Tuning a minibinder against a DUF3461 family protein

The target is a DUF3461 family protein from Gammaproteobacteria.

Target sequence: MNKSKTNPYPTLNKMGVESPKQIANYYISSINFIDVLRIVYERPKDSYLPSSRTYKFPRVPSSDASEGQKDKEAGVLRTHPMLRSALEELQQIFAARSSKESIAAEILNEIALLEEDIAMRSECLKVLVSKIPAVD

Starting binder sequence: GSLSPEEYQRRRAEFERRKAADPEAYREFMAWMRDGESLPESPPPNYTPSEELAFVERMFDAFLEERARRQ

Structure prediction before any mutation:
């Protein structure tokens, strides 16, 4: 009934990635045929959870992933299927953020922030001007 | 059950005392937590602050038990 609503990112959930809204960035690196996914969070300041977590995905032989391949398959190592699924879910998270925030809405929000900063700076400058002594 | 705000703050203060009592162990614990494959259980989904604290308390206990076994 409501099971799909509690698990919109099933692969990330299996990995223990539980706060998709807090994900600020992610990075992939590879060394010695191990792909390392690093997820960086922007968490509330009182959170005890770490600000980033890493997950290792050893690459897999393509012959094991391709049913029906001959046993003489080349030794090509491919990205772990779980990592591929996780990256698709991460891309969906960031794409949904972009589609919720149209470019016009993003521009208007930045304009509003700039207007507020200009108003504050203008008030500071007016105060400073009022402190200039009068010249006889 | 669920924690009252007062009980949450008391347990949070107690955890802060545990953290301060052995800062080196806590630093090691945080490094252990950053490795997504070290944890004996996943963090709960859609956690509240009370659920987060309970999870972190359990993980710190598990970390300390593992550390003691290695000695």
């Amino acid at each position: 009934m409501n099971k799909s609503k509690t698990n919109p990112y099933p692969t990330l959930n299996k990995m223990g990635v539980e706060s998709p809204k807090q994900i600020a960035n992610y990075y992939i690196s590879s060394i010695n045929f191990i792909d390392v996914l690093r997820i960086v969070y922007e968490r509330p300041k009182d959170s005890y959870l770490p600000s980033s977590r890493t997950y290792k995905f050893p690459r897999v032989p393509s012959s094991d992933a391709s049913e029906g391949q001959k046993d003489k398959e080349a030794g090509v190592l491919r990205t772990h299927p779980m990592l591929r699924s996780a990256l698709e879910e991460l891309q969906q998270i960031f794409a949904a953020r972009s589609s919720k925030e149209s470019i016009a809405a993003e521009i208007l929000n930045e304009i509003a922030l700039l207007e507020e900063d200009i108003a504050m700076r203008s008030e500071c400058l007016k105060v400073l001007v009022s402190k200039i002594p009068a010249v006889d | 059950g669920s924690l009252s705000p007062e009980e949450y703050q008391r347990r949070r203060a107690e955890f802060e005392r545990r953290k301060a009592a052995d800062p080196e162990a806590y630093r090691e614990f945080m490094a252990w937590m950053r490795d997504g494959e070290s944890l004996p259980e996943s963090p709960p989904p859609n956690y509240t602050p009370s659920e987060e604290l309970a999870f972190v308390e359990r993980m710190f206990d598990a970390f300390l038990e593992e550390r003691a076994r290695r000695q």

Every structure and outcome here is a computed prediction, and none was measured.

What does R12Y do to the binder's first helix, where Arg12 rests against target Tyr48 and hydrogen-bonds to the backbone of target Asp46? The candidate ranks worse than the starting design, which remains the parent. Tyr12 still meets target Tyr48 but makes no hydrogen bond, suggesting that packing alone is not enough here.

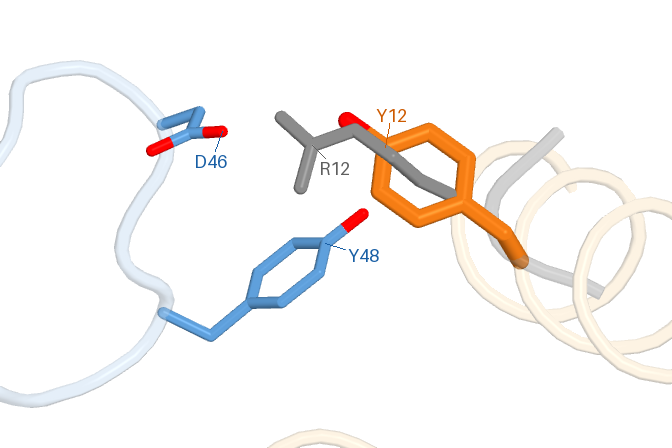
R12Y beside target Asp46 and Tyr48, with the old side chain gray, the new one orange and target residues blue. These views use one predicted model apiece and draw its polar contacts as dashes; the description keeps to bonds found in a majority of the models.

How does F15Y+E37S fare, given that binder Phe15 touches target Tyr48 and binder Glu37 hydrogen-bonds to the backbone of target Lys56? It ranks better and becomes the parent. Tyr15 keeps the ring contact, Ser37 only grazes the target, and binder Arg12 moves its hydrogen bond to target Tyr48. These contacts do not explain the gain, and neither mutation can be credited alone.

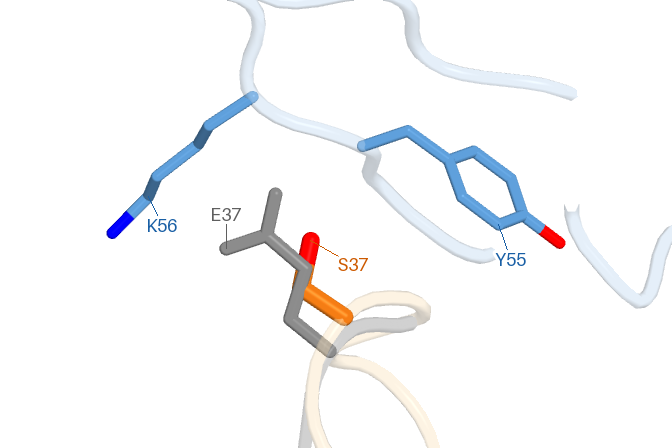
E37S near target Tyr55 and Lys56.

What about D35Q+F55Q, where the binder's loop residue Asp35 brushes target Thr54 and its third-helix Phe55 lies against target Leu49? The pair ranks far worse, with no reliable binding pose. Losing hydrophobic cover for that leucine is a plausible cause, though either mutation could be responsible.

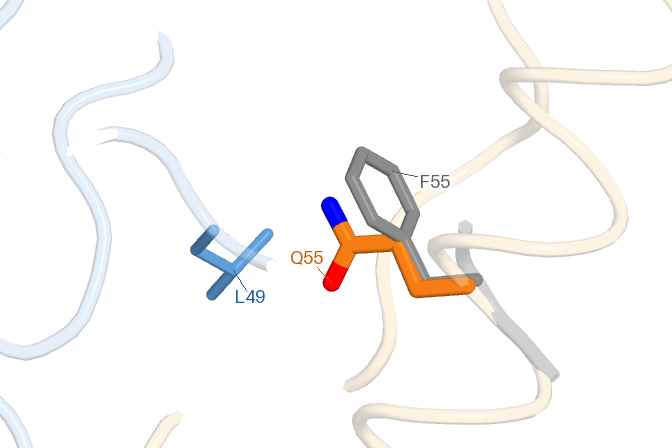
F55Q overlaid on the parent's pose, beside target Leu49.

Binder Glu52 contacts target Ser47, Tyr48 and Leu49, hydrogen-bonding to the serine and to the tyrosine's backbone, so what follows from E52K? This candidate ranks far worse and cannot be placed with confidence. Lysine's side chain cannot accept hydrogen bonds as a carboxylate does, which probably undoes an anchor on this target loop.

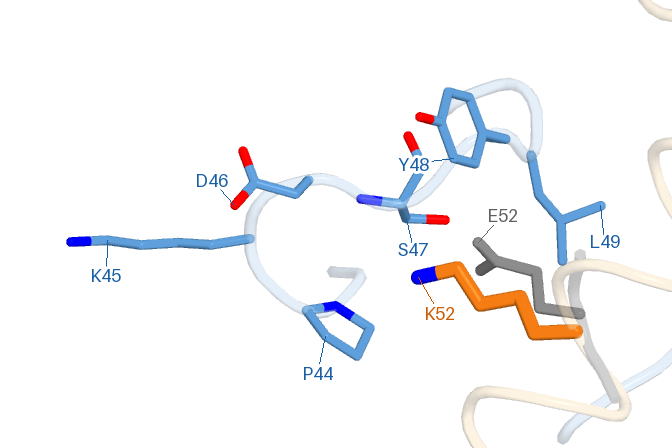
E52K overlaid on the parent's pose, near target Ser47, Tyr48 and Leu49.

What does S37K bring to the binder's loop, where Ser37 lightly touches target Thr54, Tyr55 and Lys56? It ranks worse. Lys37 finds no steady partner, and two other contacts disappear: binder Pro43 with target Glu18, and binder Tyr47 with target Gln22. Repulsion from target Lys56 may unsettle the loop.

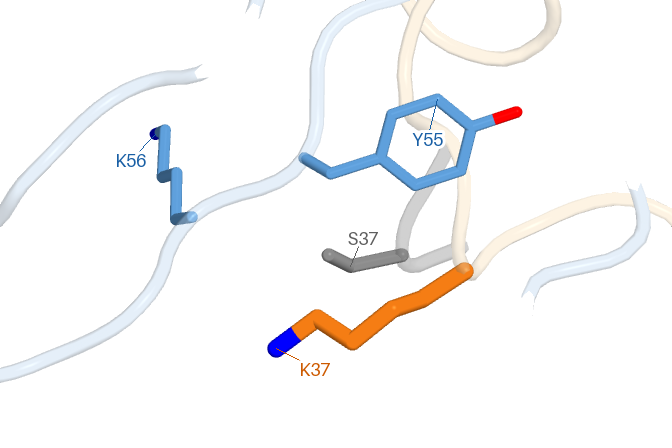
S37K beside target Tyr55 and Lys56.

Binder Tyr47 hydrogen-bonds to target Gln22 and Arg43 and leans on target Leu49, while binder Val56 meets target Tyr48. Where does Y47A+V56Y land? It ranks far worse, leaving the pose uncertain. Alanine gives up both ring and hydroxyl, and the new tyrosine may crowd the interface, but the effects cannot be separated.

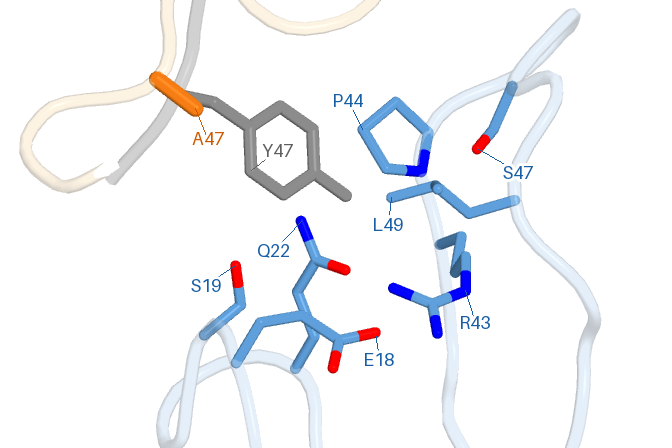
Y47A overlaid on the parent's pose, near target Gln22, Arg43 and Leu49.

How about R12L+P44V, when binder Arg12 packs against and hydrogen-bonds to target Tyr48, and binder Pro44 skims target Ser19? The result ranks far worse, and no dependable pose emerges. Leucine cannot supply arginine's hydrogen bond, and removing proline may also loosen the loop.

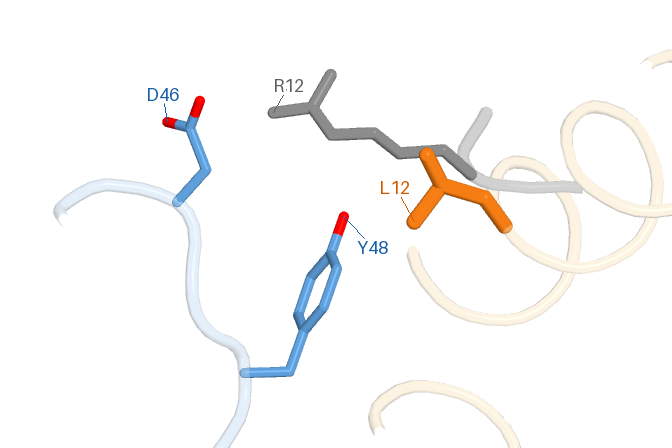
R12L near target Asp46 and Tyr48.

What happens when E52T puts a small polar residue where the binder's glutamate holds target Ser47, Tyr48 and Leu49? The candidate ranks far worse and has no trustworthy pose. With lysine and threonine both faring poorly, the position seems to need glutamate's reach, its carboxylate, or both.

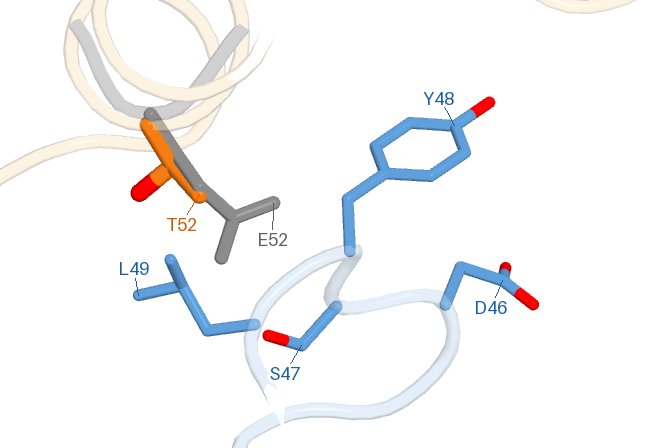
E52T overlaid on the parent's pose, beside target Ser47, Tyr48 and Leu49.

Does L39M matter, with the binder's loop residue Leu39 only just reaching target Arg53? It ranks better and is carried into the new parent. Met39 touches the arginine just as lightly, so the contacts offer no explanation.

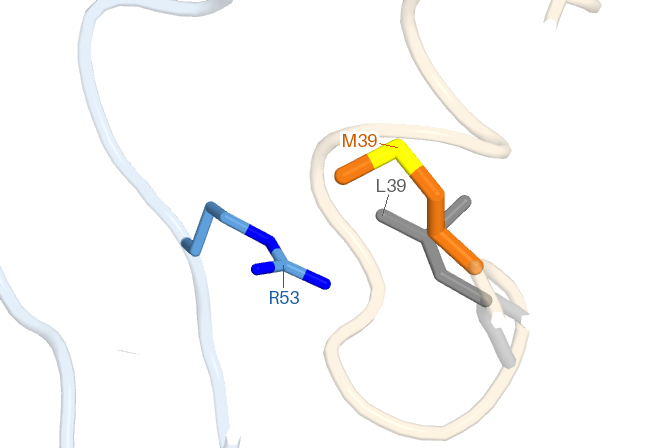
L39M beside target Arg53.

What comes of M39W+P44E, where binder Met39 grazes target Arg53 and binder Pro44 grazes target Glu18? The pair ranks worse. Trp39 does settle against the arginine, but Glu44 has no steady partner, and the binder loses contacts with target Tyr48, Pro50 and Gln22. Those losses may outweigh the local gain.

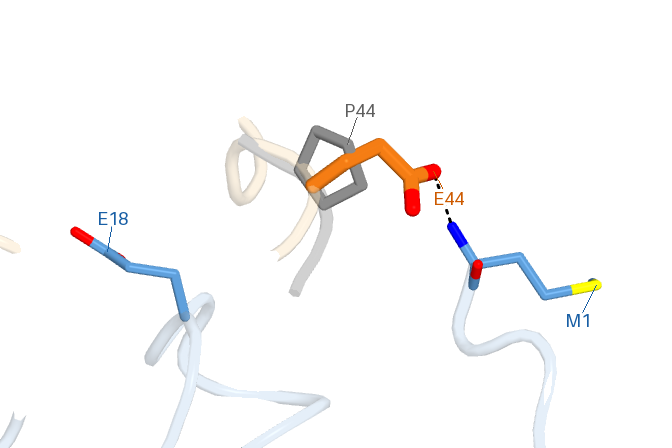
P44E with target Met1 and Glu18.

Binder Tyr15 lies against target Tyr48, while binder Arg34 touches target Pro50 and pairs backbone to backbone with target Thr54. How does Y15W+R34Y compare? It ranks far worse. Trp15 keeps its contact, and Tyr34 keeps the pairing while reaching target Ser52 and Asp117. However, Tyr34 leaves target Pro50 and binder Glu16 stops packing against target Tyr48, so the new rings may disturb the fit.

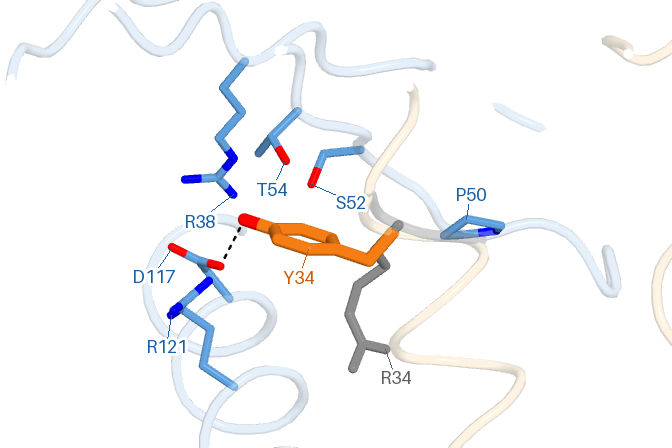
R34Y near target Pro50, Ser52, Thr54 and Asp117, with the parent overlaid on the candidate's pose.

Binder Ser42 sits against target Gly16 and Glu18, hydrogen-bonding to the glycine's backbone and to target Arg53, whereas binder Met59 has no steady target contact. What does S42E+M59K do? It ranks far better and takes over as the parent. Glu42 forms a salt bridge with target Arg53, hydrogen-bonds to target Tyr41 and the Glu18 backbone, and lies along target Gly16 to Glu18. The binder's loop also gains hydrogen bonds through Ser37 and Pro40. Lys59 has no steady contact either, so Glu42 is the likelier contributor, although this pair cannot establish that.

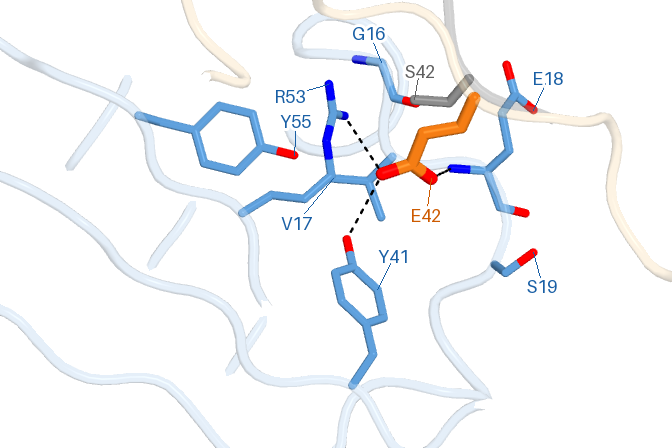
S42E among target Gly16, Val17, Glu18, Tyr41 and Arg53.

What if P40F+E42G replaces both that glutamate and binder Pro40, whose backbone hydrogen-bonds to target Arg53? The candidate ranks worse. Phe40 makes a backbone hydrogen bond with target Gly16 instead, and Gly42 hardly reaches the target. Losing the carboxylate's network probably contributes, as might a more flexible loop.

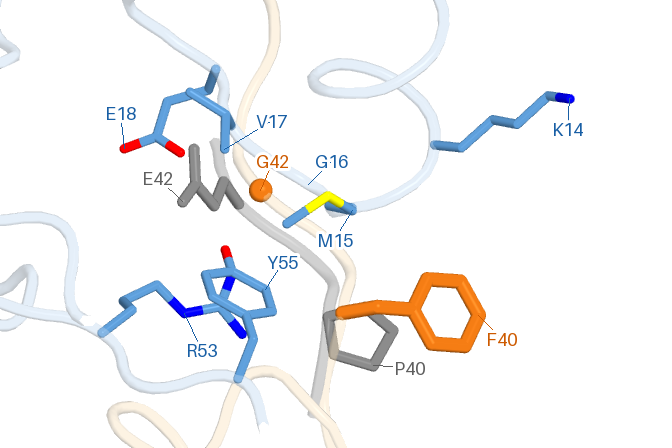
P40F+E42G near target Gly16, Glu18 and Arg53.

And E42L alone, which swaps the binder's partner for target Arg53, Tyr41 and Glu18 for a hydrophobic residue of similar size? This ranks worse too. Leu42 nestles against target Tyr41 and Arg53 without the salt bridge or hydrogen bonds, suggesting that glutamate offers more than bulk.

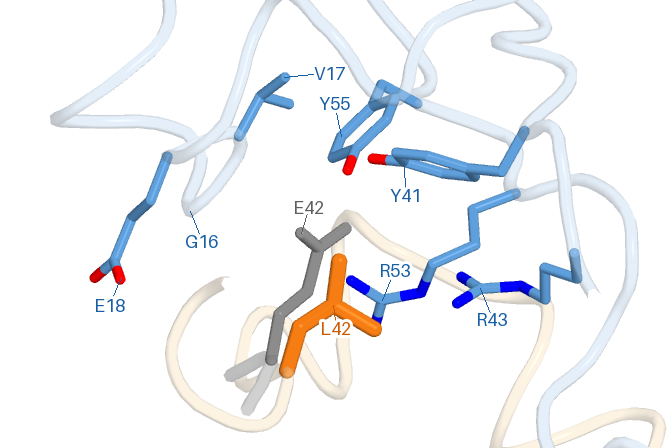
E42L near target Glu18, Tyr41 and Arg53.

How does M39V+V56W turn out, with the backbone of binder Met39 now hydrogen-bonded to target Arg53 and binder Val56 against target Tyr48? It ranks far worse. Val39 keeps the backbone bond and Trp56 touches target Tyr48 and Leu49, but binder Tyr15 and Glu16 lose their packing against that tyrosine. A large ring at position 56 may crowd them out, which fits the earlier V56Y candidate, though neither ring is tested alone.

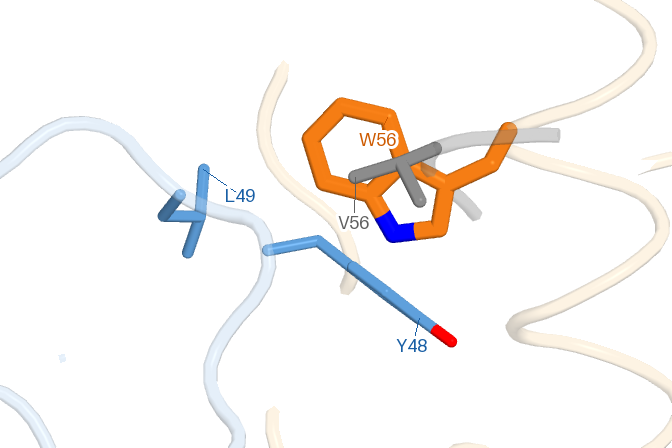
V56W beside target Tyr48 and Leu49.

What is the effect of R12M+P43F, when binder Arg12 holds target Tyr48 and binder Pro43 now rests on target Leu49? The pair ranks far worse, with no convincing pose. Methionine lacks arginine's hydrogen-bonding group, and phenylalanine may reshape the loop; either could account for the drop.

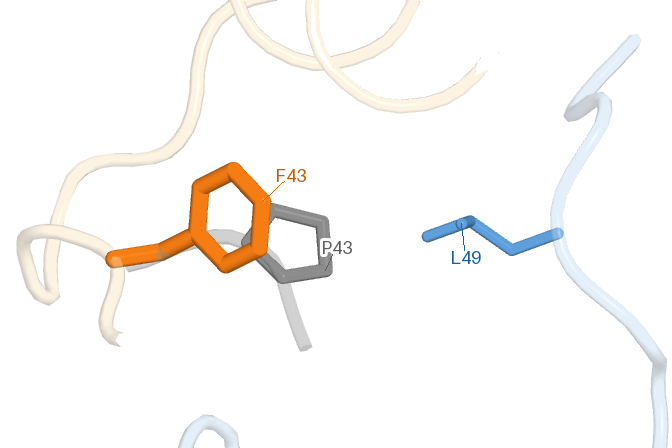
P43F overlaid on the parent's pose, beside target Leu49.

Binder Asp35 now forms a salt bridge with target Lys56, and the backbone of binder Pro40 bonds to target Arg53. What does moving the negative charge with D35S+P40D do? The candidate ranks far worse. Both new residues only brush the target, and binder Ser37 and Met39 lose their hydrogen bonds too. Although binder Glu42 gains a salt bridge with target Arg43, the loop appears to lose its grip on the target's strand.

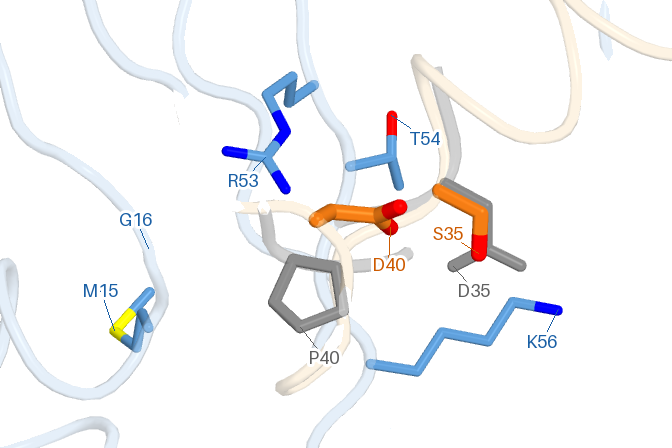
D35S+P40D near target Gly16, Arg53, Thr54 and Lys56.

The best design overall carries F15Y+E37S+L39M+S42E+M59K. It ranks far better than the start, and its interface is predicted with confidence.

Final binder sequence: GSLSPEEYQRRRAEYERRKAADPEAYREFMAWMRDGSSMPEEPPPNYTPSEELAFVERKFDAFLEERARRQ

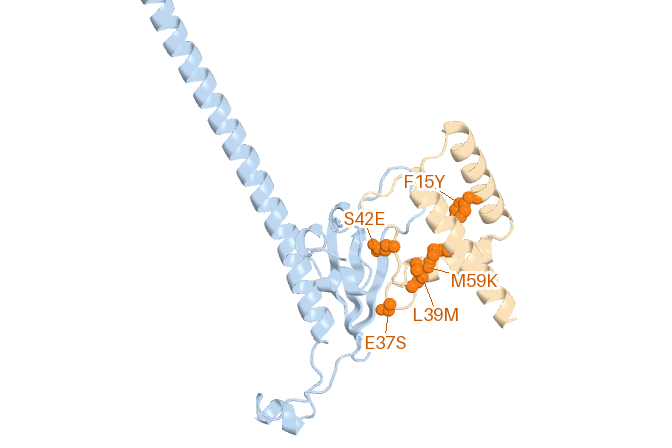
The whole final complex, with the target pale blue, the binder pale orange and side chains that differ from the start as orange spheres.

The predictions favor a binder that surrounds the target loop from Ser47 to Pro50. Target Tyr48 is held by the binder's hydrogen-bonding Arg12 and Glu16, aromatic Tyr15 and compact Val56. Target Leu49 takes the rings of binder Pro43, Tyr47 and Phe55, while target Pro50 meets the long side chains of binder Met30, Met33 and Arg34. Single mutations argue most strongly for glutamate at binder position 52, and also support arginine at 12.

Along the target's strand, the predictions favor backbone pairing with target Thr54, an acidic binder Asp35 facing target Lys56, and binder Glu42 linking target Arg53, Tyr41 and Glu18. They prefer methionine to leucine at binder position 39, for no evident reason, and disfavor lysine at 37 or 52. On the less certain evidence of paired mutations, they also discourage large rings at binder position 56 and replacing the binder's loop prolines. A new contact is seldom favored when established ones are lost with it.